Student: The target is RNA 2',3'-cyclic phosphodiesterase from Paracoccaceae: MRAFLSLDLPEDLRDPLGAMIGGLRAGRAVPRENLHITLSFLGEQPEDRLQELHGALEPLRLPAPDLRIGGLDWFGPSKARVLAAIVAPVPELVRLHAEVDRRARKLGIRPERRPFRPHVTLVRFRRQMPPDAVAALHRFLAEPPLVRVPVLPATGVSLQASTLSPDGARYDALAAYPLF

The starting minibinder is: MRFLDNFERFLKKMLPVLKRDPRAYRAAKREYRRAKRIKSPRRQLREFRKFVERMHKLMRQDPELKRRVREAFR

Backbone model:
Amino acid sequence: MRAFLSLDLPEDLRDPLGAMIGGLRAGRAVPRENLHITLSFLGEQPEDRLQELHGALEPLRLPAPDLRIGGLDWFGPSKARVLAAIVAPVPELVRLHAEVDRRARKLGIRPERRPFRPHVTLVRFRRQMPPDAVAALHRFLAEPPLVRVPVLPATGVSLQASTLSPDGARYDALAAYPLF
Amino acid sequence: MRFLDNFERFLKKMLPVLKRDPRAYRAAKREYRRAKRIKSPRRQLREFRKFVERMHKLMRQDPELKRRVREAFR
């Protein structure tokens, strides 16, 4: 089962985040309900290992980090590029990432090792972009909409399963761990 | 994977914290009774997330409730 840990966004951030890509006519927008911040990619895991992780995360008692959304950035290698909203790595967010990563590692899960760069993926692009899509992206990035995103706390951590479908990845939450 | 006791256990823990806030307390009691009857793990999780969202909205409007909830979750 492919799994990841997400930081859950409050409902009131979803429309402002969508507005950040207003006017862009390229790529595939991430559905509103799928917007999240990834805390840890867990990879393929057996169900019994995810059950152990659930037991390790249930007692999590860390404060809900404030979500400070900055500007847009272009991420990823040429084969899997995304346009994302950058999230400021405030100390409580960095601490939360480190703690969930630590608990997963203690169970023998090996999350992907890389610098933590919190972000909300807003648009995914195909491996090869048609020239008109490239032009649309460049025009958009030259003058993106001015959107004020409120500062709100995250609501929790979710253990997510992902499955491949013809329409993209489908996410099913297996557990949630509220933050306050 | 069973998450039924997660929501029920969370609500049981929250009830004494919310006792001095009648709106939050009544909402939590209602959800506690409902959680005992919901058998679908997916539905339990959806209701859990909805309740957490409601709690955040109440906390935004009530700094004293926010303080009590945050203290209880240390």
């Amino acid at each position: 089962m492919r799994a990841f840990l997400s930081l859950d966004l409050p409902e009131d951030l979803r429309d402002p985040l969508g507005a950040m890509i207003g006017g862009l006519r390229a790529g595939r927008a991430v559905p509103r309900e799928n917007l999240h911040i990834t805390l840890s990619f867990l990879g393929e895991q057996p169900e019994d290992r995810l059950q152990e992780l659930h037991g390790a995360l249930e007692p999590l008692r860390l404060p809900a980090p404030d979500l400070r959304i900055g500007g847009l950035d272009w991420f990823g290698p040429s084969k899997a590029r995304v346009l994302a909203a950058i999230v400021a790595p405030v100390p409580e967010l960095v601490r939360l990432h480190a703690e969930v990563d630590r608990r997963a590692r203690k169970l023998g899960i090996r999350p992907e090792r890389r610098p933590f760069r919190p972000h909300v993926t807003l648009v995914r692009f195909r491996r090869q972009m048609p020239p008109d899509a490239v032009a649309a992206l460049h025009r958009f990035l030259a003058e993106p909409p001015l959107v004020r995103v409120p500062v709100l706390p995250a609501t929790g951590v979710s253990l997510q399963a992902s499955t491949l479908s013809p329409d993209g990845a489908r996410y099913d939450a297996l557990a949630a761990y509220p933050l306050f | 994977m069973r998450f039924l006791d997660n929501f029920e256990r969370f609500l049981k823990k929250m009830l004494p914290v919310l006792k001095r806030d009648p709106r939050a307390y009544r909402a939590a009691k209602r959800e506690y009774r409902r959680a005992k009857r919901i058998k679908s793990p997916r539905r339990q999780l959806r209701e859990f997330r909805k309740f957490v969202e409601r709690m955040h909205k109440l906390m935004r409007q009530d700094p004293e409730l926010k303080r009590r909830v945050r203290e209880a979750f240390r």

Tutor: Every structure and effect here is a prediction, with no binding measurements behind it.

Student: The first round makes the binder swaps F7Y, R49N and F73Y. Phe7 has no steady contact, Arg49 bonds to target Asp8 and Ser158, and Phe73 rests on target Arg61 and Phe180. What happens?

Tutor: The modelled interface improves, and all three enter the baseline. Asn49 packs against target Asp8 and hydrogen-bonds to Thr155. Tyr73 adds target Pro178 and a backbone hydrogen bond to Arg61, while Tyr7 stays unengaged. A short polar side chain may suit position 49, but no swap can be credited alone.

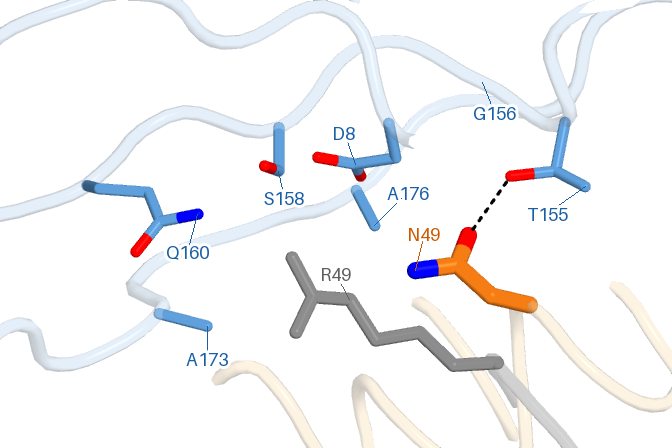
R49N near target Asp8, Thr155 and Ser158, with the old side chain gray, the new one orange and target residues blue. In every panel, a dashed line is a polar contact in that particular model; the discussion ignores those that don't recur across predictions.

Student: What about E53R and K57H? Glu53 hydrogen-bonds to the backbone of target Glu11 and Asp12, and Lys57 forms a salt bridge with Asp12.

Tutor: That is predicted to be harmful. Neither replacement holds a contact, and the binder shifts. Arginine might seem right for an acidic patch, but it cannot accept backbone hydrogen bonds as glutamate can.

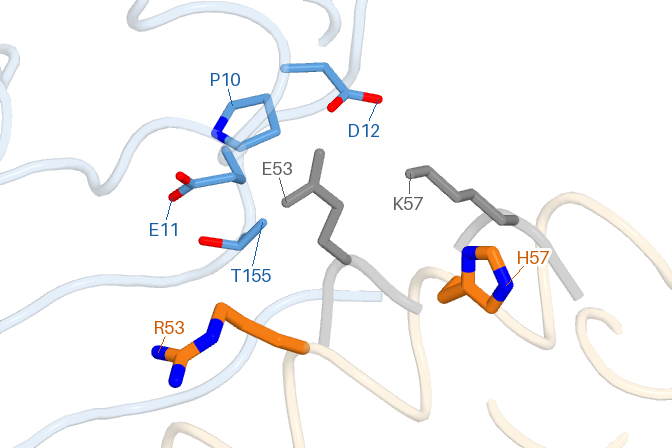
E53R and K57H beside target Pro10, Glu11 and Asp12.

Student: And N49H with K50Q? Asn49 sits on target Asp8 and Thr155, and Lys50 grazes Glu11.

Tutor: The modelled interface deteriorates. His49 keeps the hydrogen bond to target Thr155, and Gln50 has no steady partner. The ring may fit less well, or the positive charge may be missed, but such small contact changes don't settle it.

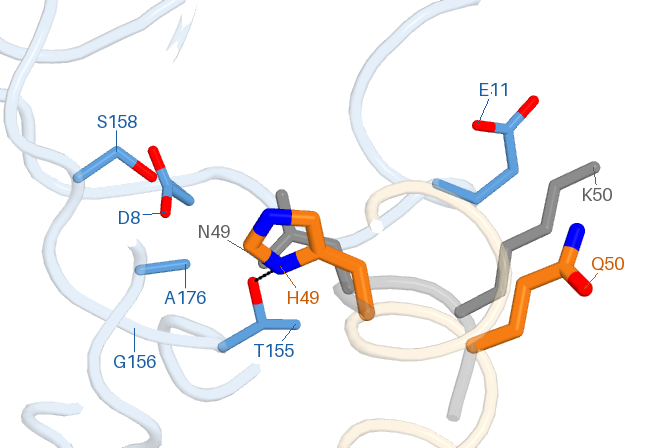
N49H and K50Q near target Asp8, Glu11 and Thr155.

Student: Next come F3L and F48Q. Phe3 lies along target Leu174 to Ala176, and Phe48 along Ala176 to Pro178.

Tutor: The pair is predicted to be harmless, and the baseline stays. Leu3 keeps only target Leu174, and Gln48 makes little contact. A new backbone hydrogen bond between binder Leu4 and target Leu174 may compensate.

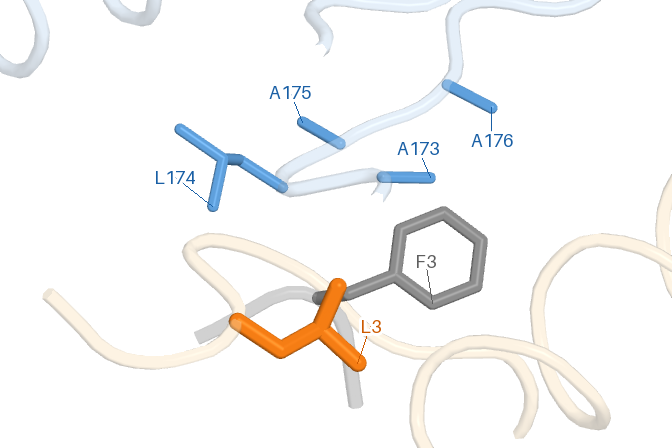
F3L beside target Leu174, Ala175 and Ala176.

Student: How do F10D and R74W fare? Phe10 covers target Pro178 and Phe180, while Arg74 only brushes Arg61.

Tutor: The prediction hardly moves, so neither is kept. Asp10 loses target Phe180, but the broad Trp74 ring settles on Arg61, Leu62 and Pro63. Loss and gain may cancel.

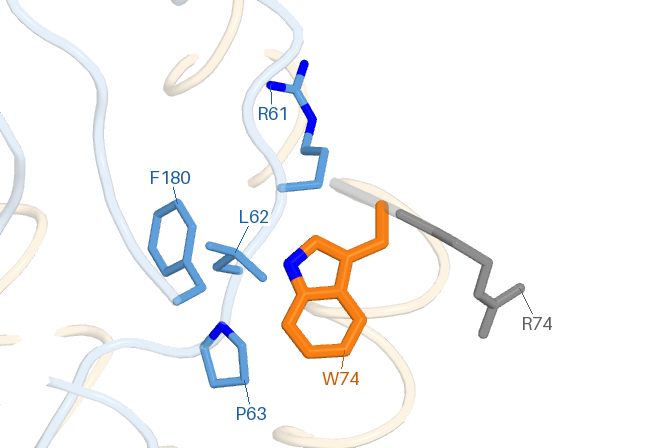
R74W near target Arg61, Leu62 and Pro63.

Student: Now R42D, K57Y and Y73M. Arg42 is near the like-charged target Arg170, Lys57 pairs with Asp12, and Tyr73 packs on Arg61, Pro178 and Phe180.

Tutor: Together they are predicted to be harmful. Asp42 bonds to the backbone of target Ala173 but meets another like charge, Asp172. Tyr57 loses the salt bridge, and Met73 keeps its backbone bond but packs only on target Phe180. Any of these could contribute.

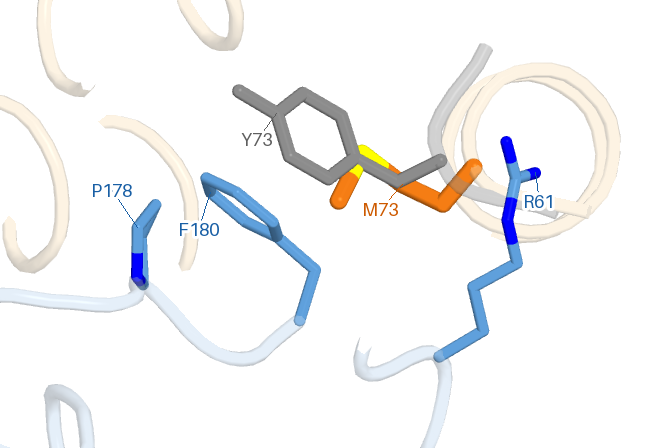
Y73M beside target Arg61, Pro178 and Phe180.

Student: What of L45V and Y73F? Leu45 touches target Ser158 and Ala173, and Tyr73 still rests on Arg61, Pro178 and Phe180.

Tutor: They are predicted to be harmless, leaving the baseline as it is. Val45 touches target Ala176 instead, and Phe73 loses packing but retains the backbone bond to Arg61. The tyrosine hydroxyl seems dispensable here.

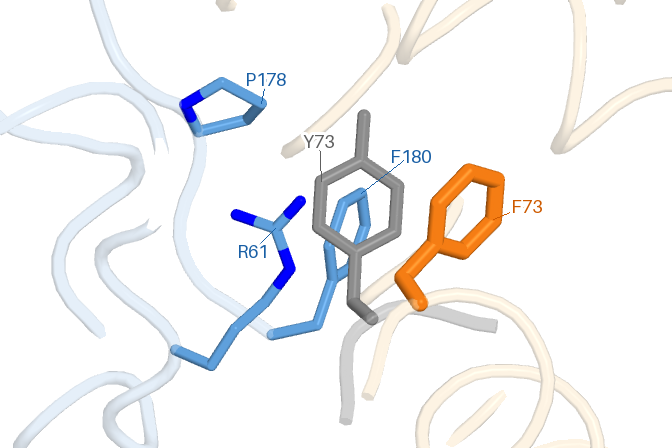
Y73F near target Arg61, Pro178 and Phe180.

Student: Then R2F and R9K? Arg2 scarcely reaches target Leu174, and Arg9 has a salt bridge to Glu58.

Tutor: These are predicted to be helpful, and both join the baseline. Phe2 packs on target Gln51, while Lys9 loses the bridge and binder Met1 loses several contacts. Perhaps a ring against the target's helix is worth more than that ion pair, though the swaps aren't separated.

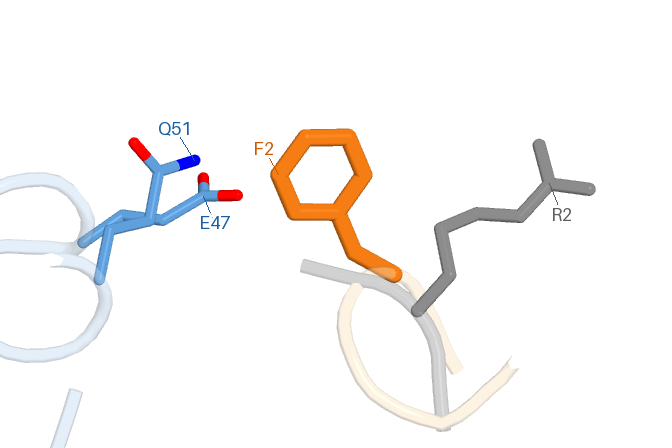
R2F near target Glu47 and Gln51.

Student: This round has N6H, P41A and L45K. Asn6 hydrogen-bonds to the backbone of target Ala176, Pro41 skims Ala173, and Leu45 packs on Ser158 and Ala173.

Tutor: The modelled interface deteriorates. His6 keeps the bond, and Ala41 changes little. Lys45 gains a salt bridge to target Asp8, but binder Asn49 loses its own hydrogen bond to that residue, so the two may compete.

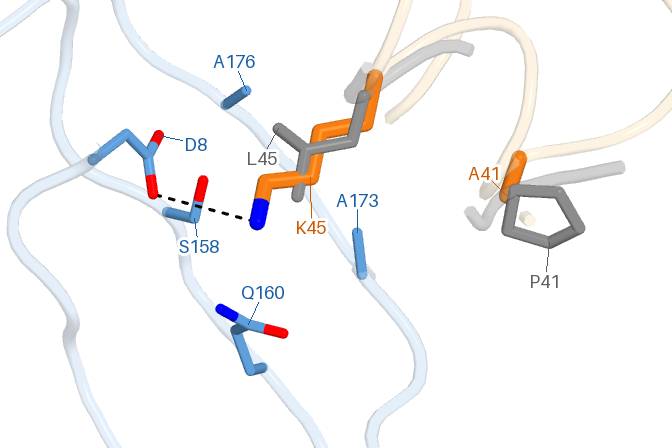
L45K and P41A near target Asp8, Ser158 and Ala173.

Student: And F2H, L4W and N49M? Phe2 leans on target Gln51, Leu4 has no steady contact, and Asn49 hydrogen-bonds to Asp8 and Thr155.

Tutor: That set is predicted to be very harmful. His2 and Trp4 hold nothing, and Met49 packs without either hydrogen bond. Losing the ring contact and the polar bonds together may explain the size of the drop.

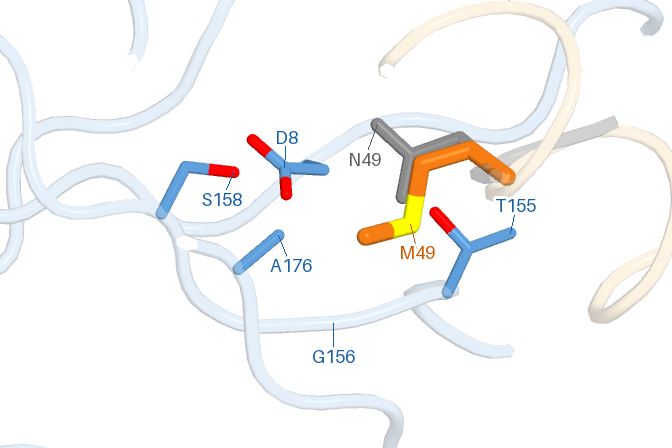
N49M beside target Asp8, Thr155 and Ala176.

Student: What if F3L comes with N49L? Phe3 now touches target Gln51, His54, Leu174 and Ala175, and Asn49 has its two hydrogen bonds.

Tutor: The modelled interface deteriorates. Leu3 touches just target Ala175 and Ala176, and Leu49 packs on Asp8 and Thr155 but cannot bond to them. Since F3L was tolerated in an earlier pairing, suspicion falls on N49L.

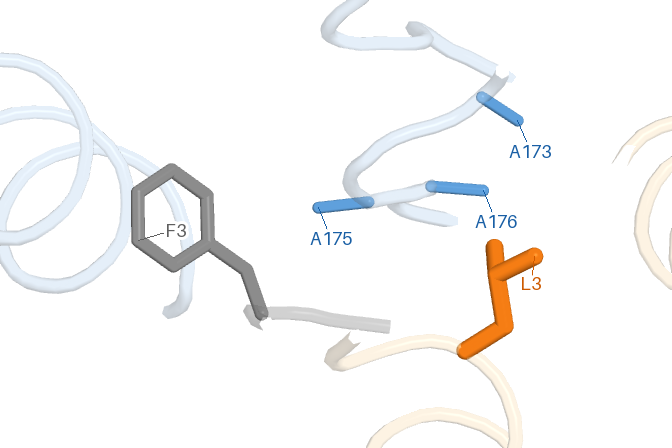
F3L near target Ala175 and Ala176, with the old binder laid onto the new pose.

Student: How about F48Y, N49L and K57E? Phe48 lies on target Ala176 to Pro178, Asn49 bonds to Asp8 and Thr155, and Lys57 to Asp12.

Tutor: A harmful combination, by prediction, and the binder moves. Tyr48 loses target Tyr177, Leu49 touches only Ala176, and Glu57 has no partner. An acid is probably a poor substitute for lysine opposite target Asp12.

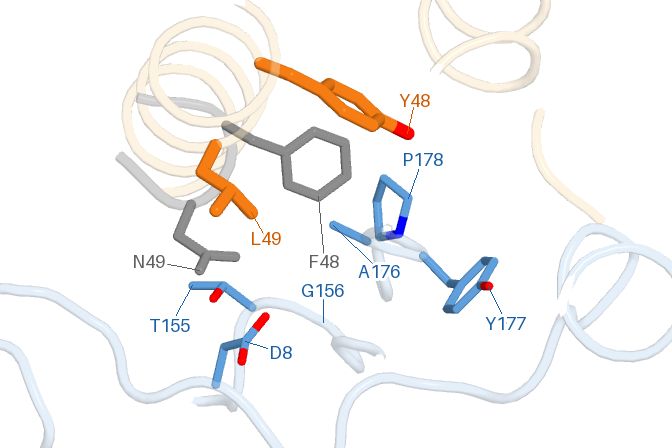
N49L and F48Y near target Asp8, Thr155, Ala176 and Pro178.

Student: Next are L4W, P41E and K50M. Leu4 is unengaged, Pro41 grazes target Ala173, and Lys50 packs on Glu11.

Tutor: Here the modelled interface deteriorates. Trp4 finds no partner, Glu41 sits at the fringe of target Asp172, and Met50 hardly reaches Glu11. Binder Asn49 also loses its bond to target Asp8. Making the binder more negative beside these acids may be the cost.

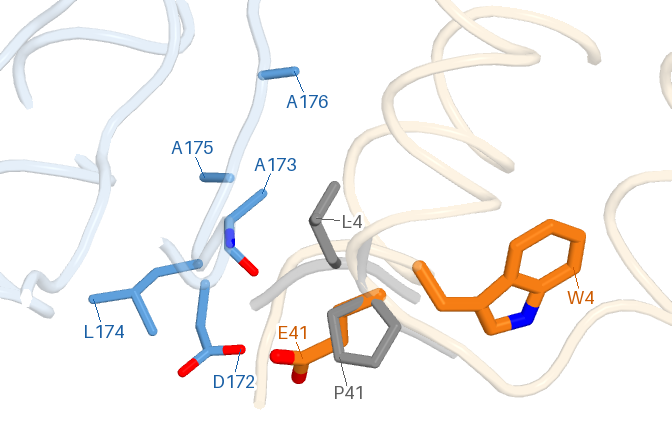
L4W and P41E near target Asp172 through Ala176.

Student: What do N6F and E53I do? Asn6 bonds to the backbone of target Ala176, and Glu53 to that of Glu11 and Asp12.

Tutor: They are predicted to be severely harmful. No reliable binding arrangement emerges, so new contacts can't be described. Neither side chain can hydrogen-bond, which may remove two anchors at once.

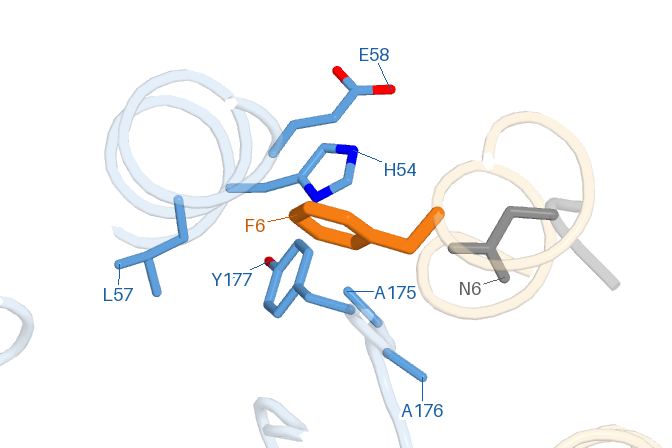
N6F near target His54, Glu58 and Ala176, with the variant laid onto the earlier design's pose.

Student: And F3G with N6Y? Phe3 touches target Gln51, His54, Leu174 and Ala175, and Asn6 holds the Ala176 backbone.

Tutor: The modelled interface improves, and both are kept. Gly3 makes a backbone-to-backbone hydrogen bond with target Leu174. Tyr6 packs on target Glu58 and Tyr177 and hydrogen-bonds to Arg61 and the Glu58 backbone. Binder Tyr7 now lies along target Ala176 to Pro178. Removing the bulky Phe3 may let this end settle against the target's strand.

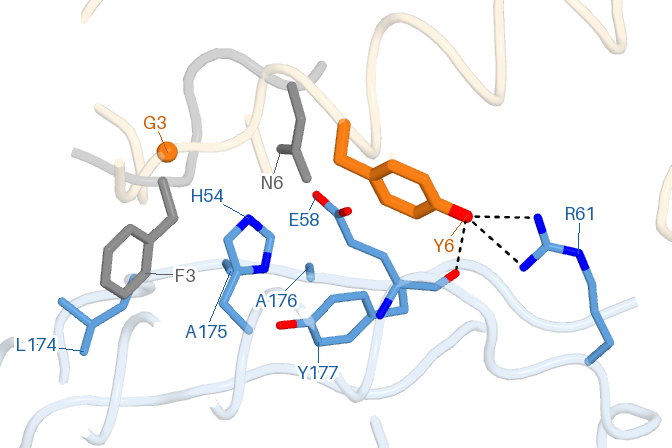
F3G and N6Y near target Glu58, Arg61, Leu174 and Tyr177.

Student: Which design is best overall?

Tutor: That last one, carrying R2F, F3G, N6Y, F7Y, R9K, R49N and F73Y. Its interface is confidently modelled and predicted to be far better than the start's: MFGLDYYEKFLKKMLPVLKRDPRAYRAAKREYRRAKRIKSPRRQLREFNKFVERMHKLMRQDPELKRRVREAYR

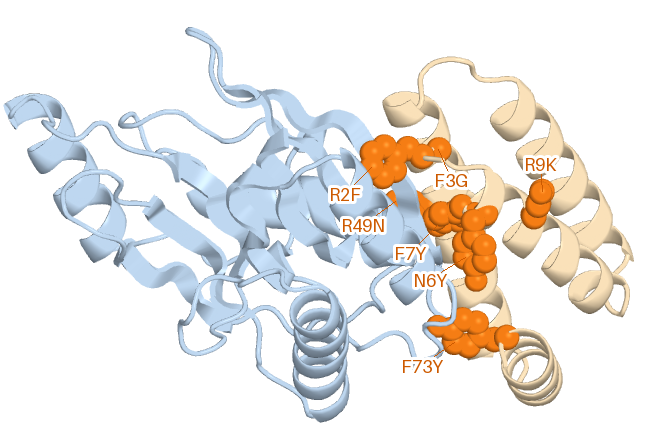
The whole final complex, target pale blue and binder pale orange, with side chains that differ from the start as orange spheres.

Student: So what does this target want from a binder?

Tutor: The predictions favor hydrophobic cover, largely aromatic, over the target's C-terminal stretch, with binder Tyr7, Phe10, Val52, His56 and Tyr73 gathered around Pro178 and Phe180. At the binder's N-terminal end, they favor a ring at 2 against target Gln51, glycine at 3 beside Leu174, and tyrosine at 6 reaching Glu58 and Arg61.

On the acidic side, they favor a small polar residue at binder position 49 for target Asp8 and Thr155, a hydrogen-bond acceptor at 53 for the Glu11 and Asp12 backbone, and lysines at 50 and 57. They disfavor greasy replacements at 49 and 53, and the loss of those lysines. Because the swaps always came in groups, each preference remains an inference.